# Side-chain choices for a minibinder against CusF

The target is CusF, a bacterial copper and silver efflux protein: MQFTHTLLKALAIACISAAALAQTALPYTDGEVRKVDLSAQKITLKHGEIKNLEMPPMSMVFQVKNPALLEKIKAGDKVKFTAEQIGSALVVTDIQPAP

The starting design is a 94-residue minibinder: NNMSEEEAEEAEEEKEVVELLIKMIEEKKAELKKYLKEKDKAELEKAQNAARIVLMPAYKVLKAAKNPENIRKLRKKMEELKDLIAEAAEELSQ

The predicted pose of the binder on its target:
Amino acid sequence: MQFTHTLLKALAIACISAAALAQTALPYTDGEVRKVDLSAQKITLKHGEIKNLEMPPMSMVFQVKNPALLEKIKAGDKVKFTAEQIGSALVVTDIQPAP
Amino acid sequence: NNMSEEEAEEAEEEKEVVELLIKMIEEKKAELKKYLKEKDKAELEKAQNAARIVLMPAYKVLKAAKNPENIRKLRKKMEELKDLIAEAAEELSQ
């Protein structure tokens, strides 16, 4: 019986599928809130490396997709957040106070 | 000998890419300094975003670079640009 090749291919496919599911989860980045602009739906963050964007630590302005995320966030807060790039815009997709 | 030629080609390519990135960084520094001085927040925000876009490929090259002098030069220029980006972020937050 030639199970070794078939089993190895099945294991590889399963590993690829698990990796694909993990790839849909954006990694969290540590940051500090510098400014919240509710009317513009923007937040200024001094942040660590954003791995999914290969973006080094810096301070930048982000758009916020869901303004409800900003309701509990104020300048000076330590946070953890996820972000993605949509076109030329940086977008915060989740943000919460750091525990 | 063939290994020496390949290493020389890789080193020359790395140097050319680093020099190009440094030139692009210097251009973005000049734009940021201009709009910081003029206090034009709309143009400053655009310049900050353009500068960020240059830092992303620079960061990739910095992580892949092998020559210590190229790494030192590129890192220094990237830090200078990041300082101006941070200064821009502070101005935009006022």

The binder's second and third helices rest against strands and loops of CusF. The target site includes a run of methionines (M55, M58, M60), basic strand residues (R34, K35, K42) and acidic loop residues (E49, E54). The structures are predicted and every change in binding is computed from them, so nothing here is measured. Each trial modifies the baseline, meaning the best design so far, and is compared with it.

## Trial 1: N to T at position 49, Y to V at position 59

In helix 2, the binder's N49 grazes target M60 and S88, while Y59 hydrogen-bonds to target E49 and lies against E49, E54, M55 and P56. The variant is expected to be a weaker binder. It has no reliable pose, so losing the ring's broad contact is only a possible cause.

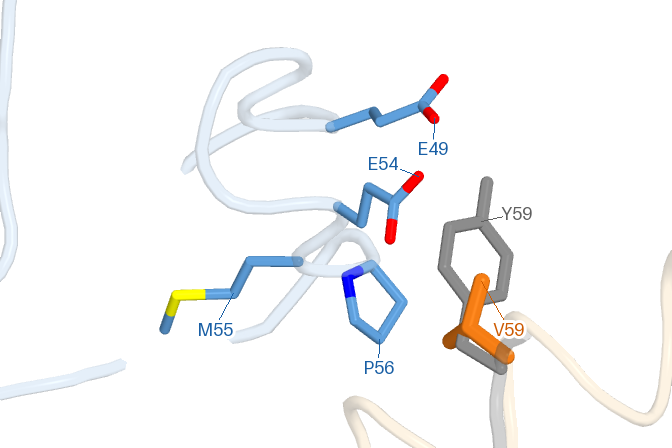
Binder Y59 (gray) and its valine replacement (orange), overlaid on the earlier pose, with target E49, E54, M55 and P56 (blue). These views use one predicted model apiece and draw its polar contacts as dashes; only those that persist from model to model count as bonds in the text.

## Trial 2: L to M at position 55, K to R at position 60

On the same helix, L55 rests on target M58, and K60 only brushes target E54. With both substitutions, the design is expected to be a stronger binder and becomes the baseline. Binder M55 reaches target P56 as well as M58, and R60 forms a salt bridge with E54. Either addition could help.

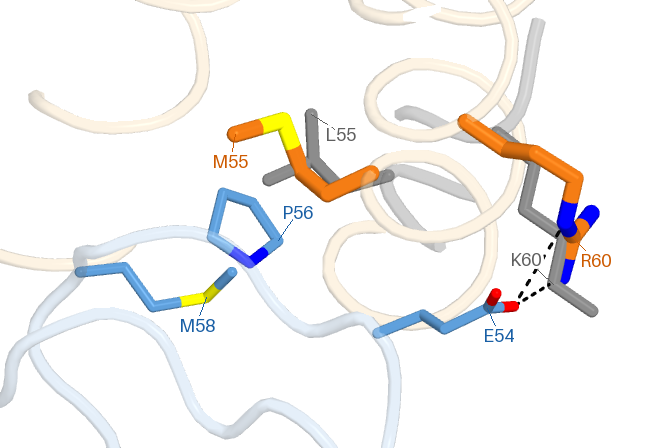
The binder's new M55 and R60 with target E54, P56 and M58.

## Trial 3: A to L at position 86

The binder's A86, in helix 3, sits just within reach of target S59. Leucine is expected to make a weaker binder. It presses on S59 while binder M55 loses target M58, suggesting that the bulk disturbs the fit elsewhere.

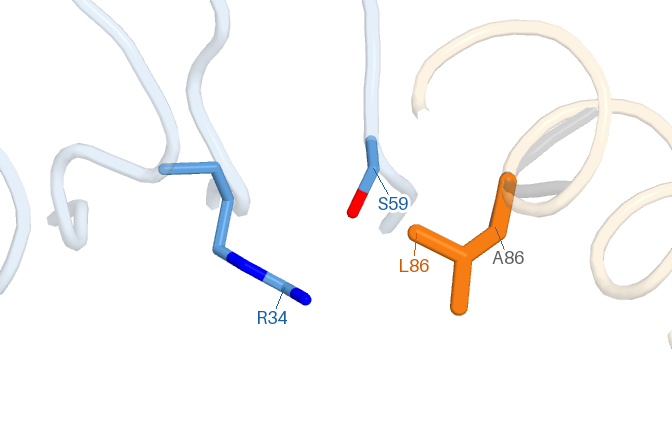
Leucine replacing binder A86 near target R34 and S59, with the old binder overlaid on the new pose.

## Trial 4: R to G at position 52, S to I at position 93

In helix 2, R52 contacts target M55, M60 and L90 and hydrogen-bonds to the S88 backbone. In helix 3, S93 hydrogen-bonds to target T44 and the K35 backbone. This pair is expected to give a far stronger binder and is carried forward.

G52 hardly meets the target methionines, while I93 lies against target R34, K35 and T44 and keeps the backbone bond. Binder Q48 and N49 gain bonds to the backbones of target V61 and S88, respectively. Removing arginine may let the helix settle, and isoleucine may improve packing, but their contributions cannot be separated.

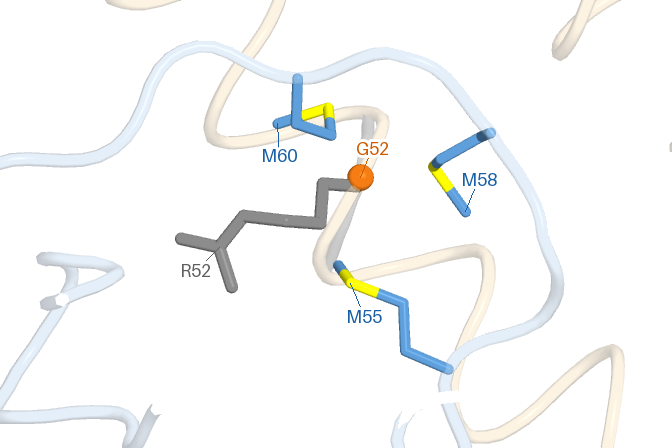
Glycine replacing binder R52 near target M55, M58 and M60, with the old binder overlaid on the new pose.

## Trial 5: E to K at position 45, I to N at position 53

In helix 2, E45 makes a salt bridge with target K42, and I53 leans on target S88. A far weaker binder is expected. N53 hydrogen-bonds to target Q85 and the S88 backbone, but K45 puts a positive charge beside K42. Repulsion and lost nonpolar contact plausibly outweigh the new bonds.

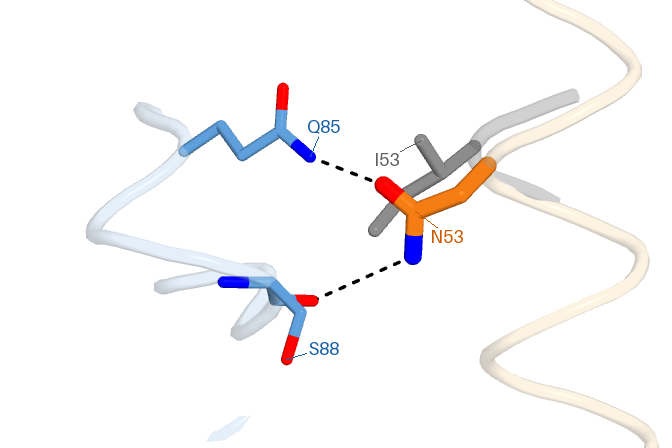
Asparagine replacing binder I53, with target Q85 and S88.

## Trial 6: M to Y at position 56

The binder's M56, in helix 2, nestles against target L53 and M55. The tyrosine variant is expected to be a much weaker binder. It cannot be placed with confidence, though a rigid ring may fit poorly where a flexible chain sat.

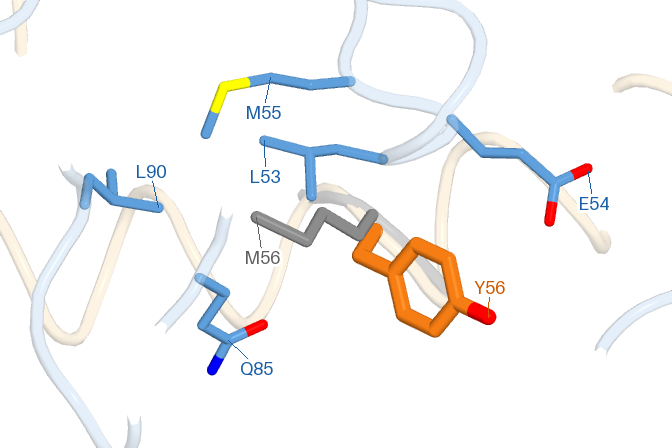
Tyrosine replacing binder M56, overlaid on the earlier pose, with target L53, E54, M55, Q85 and L90.

## Trial 7: M to L at position 55

Binder M55 touches target P56 and M58. Returning to leucine is expected to yield a weaker binder. Leucine reaches both partners, but binder Q48, I53 and K82 lose contacts with target V61, S88 and M58, respectively. Methionine thus seems useful in itself, perhaps because an unbranched chain lets the surrounding interface seat better.

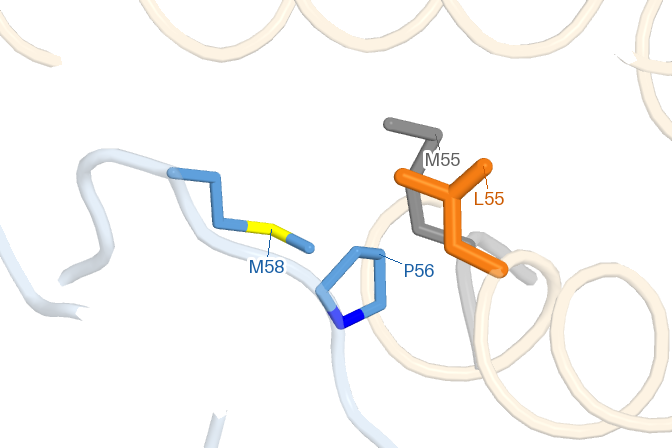
Leucine replacing binder M55, with target P56 and M58.

## Trial 8: L to M at position 92, I to V at position 93

Near the binder's C-terminus, L92 skims target K35 and V61, and I93 covers target R34, K35 and T44. Predicted binding is about the same, so the baseline stays. Binder M92 and Q48 gain packing against target V61, while V93 keeps only K35 and binder A89 leaves target S59. Gains and losses may cancel.

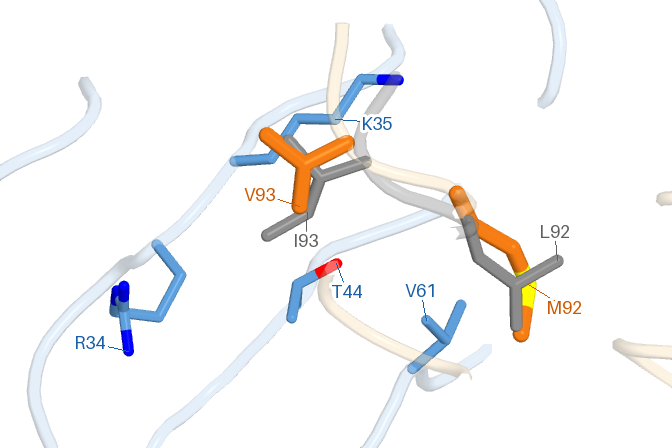
The binder's new M92 and V93 with target R34, K35, T44 and V61.

## Trial 9: A to N at position 86

In this baseline, binder A86 has no consistent target contact. The asparagine variant is expected to be a stronger binder, and it is kept. N86 hydrogen-bonds to the backbone of target S59, although I93 loses its bond to target K35. A small amide apparently satisfies a polar group that leucine could only press against.

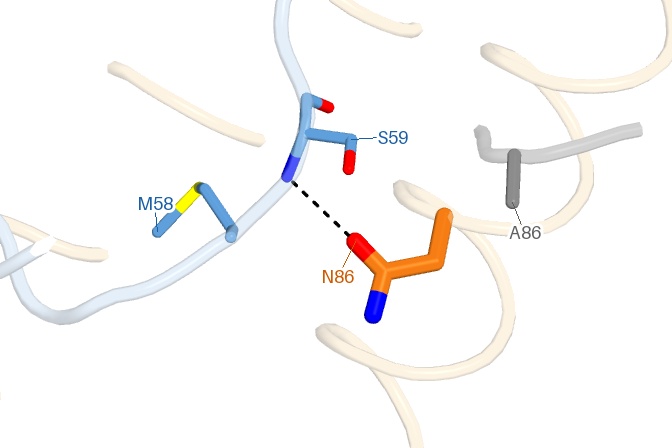
Asparagine replacing binder A86, with target M58 and S59.

## Trial 10: N to H at position 86, I to W at position 93

Binder N86 holds that S59 bond, and I93 rests on target R34, K35 and T44. The result is expected to be a far weaker binder. H86 loses the bond, and binder Q48 and A89 lose contacts with target V61 and S59. W93 keeps its partners and even adds hydrogen bonds, so one or both rings may be displacing the wider interface.

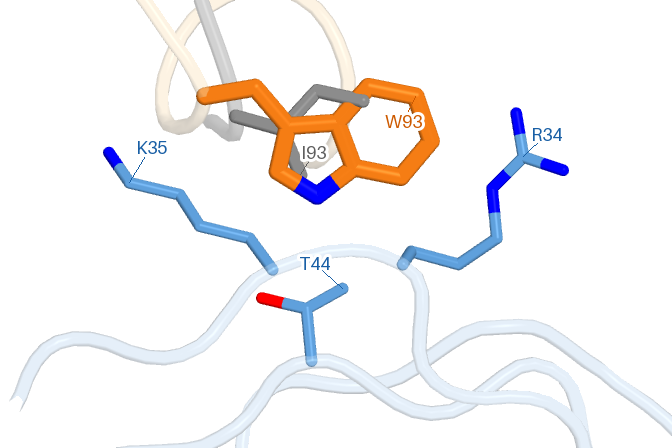
Tryptophan replacing binder I93, with target R34, K35 and T44.

## Trial 11: Q to N at position 48, G to I at position 52

In helix 2, Q48 hydrogen-bonds to the backbones of target S59 and V61 and lies on M60, while G52 scarcely touches the methionines. Together, the substitutions are expected to produce a much weaker binder. N48 has no stable contact, I52 meets M60, and binder N49 and I53 lose target S88. The shorter amide probably falls short, and isoleucine may prop the helix away.

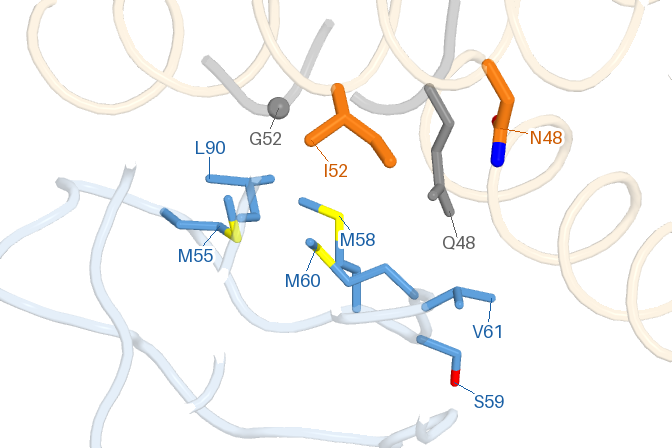
The binder's new N48 and I52 with target M55, M58, S59, M60, V61 and L90.

## Trial 12: N to R at position 49

Binder N49 hydrogen-bonds to the backbone of target S88. Arginine is expected to bind about equally well and is not adopted. It keeps that bond and adds contact with target L90, which apparently brings little net benefit.

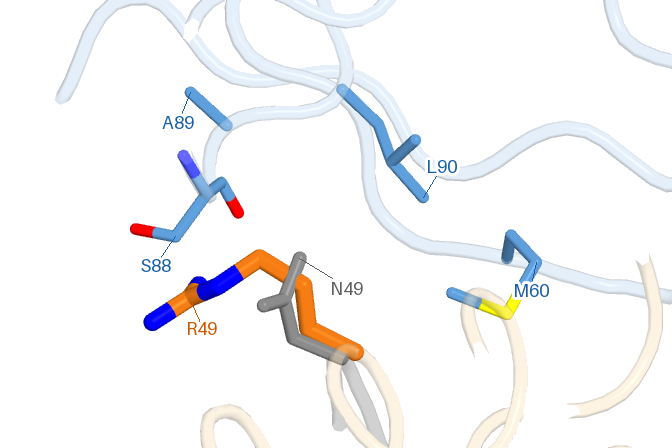
Arginine replacing binder N49, with target M60, S88, A89 and L90.

## Trial 13: Q to R at position 48, A to G at position 89

Binder Q48 bridges target S59 and V61, and binder A89, in helix 3, sits against S59. The expectation is a far weaker binder. R48 retains only the S59 bond, G89 makes no lasting contact, and binder N86 loses its own S59 bond. Arginine may match the strand poorly, and glycine may loosen the helix.

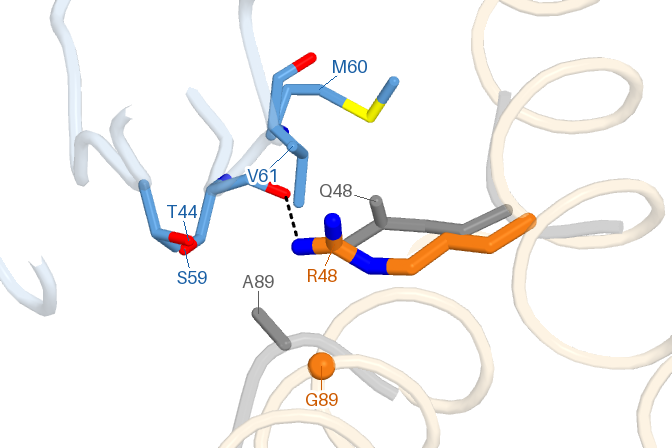
The binder's new R48 and G89 with target T44, S59, M60 and V61.

## Trial 14: Y to R at position 59

Binder Y59 hydrogen-bonds to target E49 and contacts E54 and P56. Expected binding is essentially unchanged, and tyrosine stays. R59 forms a salt bridge with E49 and still covers E54 and P56, but binder R60 loses its bridge to E54, probably an even trade.

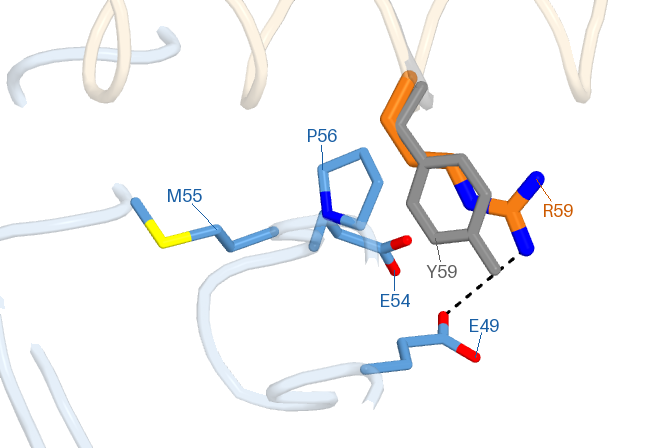
Arginine replacing binder Y59, with target E49, E54, M55 and P56.

## Trial 15: E to K at position 45, N to R at position 49

Binder E45 pairs with target K42, and N49 bonds to the target's S88 backbone. This variant is expected to be a weaker binder. R49 preserves its bond, whereas K45 faces a like charge. Since R49 alone makes little difference, the charge reversal is the likely cause.

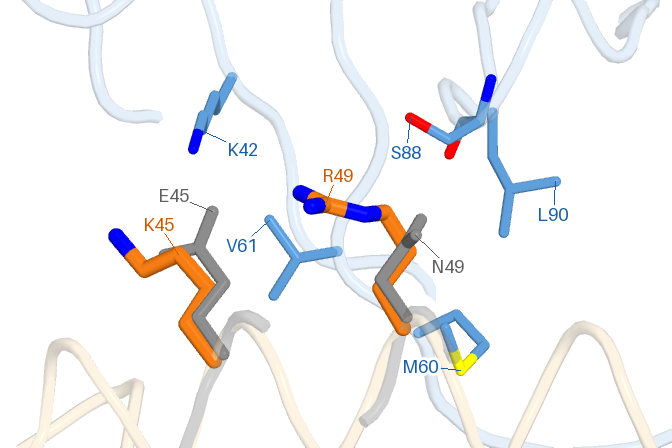
The binder's new K45 and R49 with target K42, M60, V61, S88 and L90.

## Trial 16: Q to V at position 48, I to E at position 93

Binder Q48 bonds to target S59 and V61, while I93 spans target R34, K35 and T44. Replacing both is expected to leave a far weaker binder. V48 touches target M60, but its side chain cannot hydrogen-bond. E93 gains a salt bridge with R34 as binder E90 loses one, so the added charge probably compensates for little.

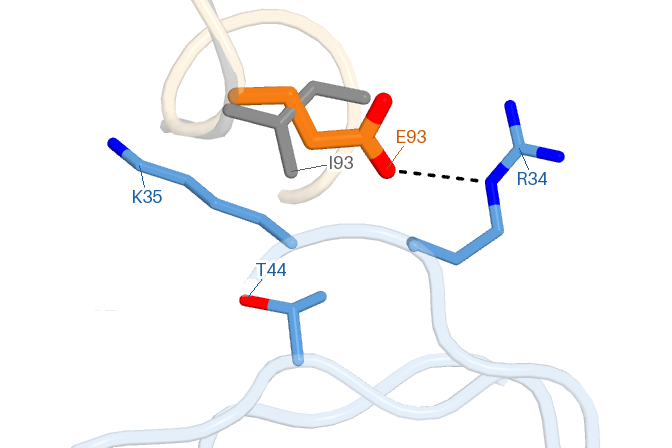
Glutamate replacing binder I93, with target R34, K35 and T44.

## What CusF wants from a binder

The best design comes from trial 9, carries G52, M55, R60, N86 and I93, and is expected to be a far stronger binder than the start.

Its sequence is: NNMSEEEAEEAEEEKEVVELLIKMIEEKKAELKKYLKEKDKAELEKAQNAAGIVMMPAYRVLKAAKNPENIRKLRKKMEELKDLINEAAEELIQ

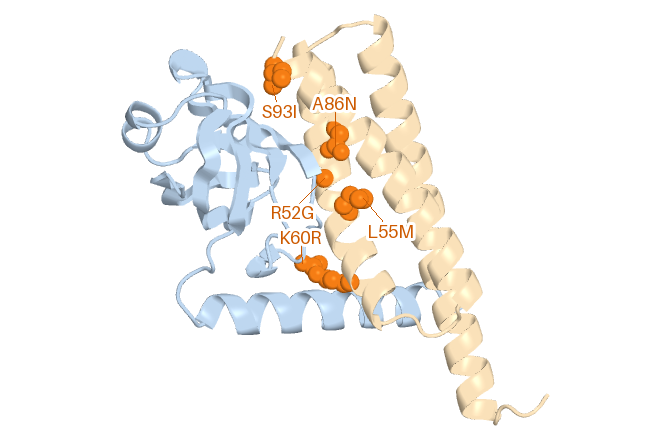
The final complex, with CusF pale blue, the binder pale orange and side chains that differ from the start as orange spheres.

The predictions favor binder amides that reach the target's backbone: Q48 for S59 and V61, and N86 for S59. Around the target's methionines, they favor flexible methionines at binder positions 55 and 56. Glycine at 52 and isoleucine at 93 are favored as a pair.

The favored charges complement the site, with binder E45 and E90 facing target K42 and R34, and binder R60 facing target E54. Binder position 59 accepts tyrosine or arginine, both able to reach target E49, and position 49 accepts asparagine or arginine.

The predictions disfavor lysine at binder position 45, leucine at 55 or 86, and tyrosine at 56. Replacing Q48, or putting rings at 86 and 93, also fares poorly, though only paired substitutions test these. A new contact is worth most when the rest of the interface stays in place.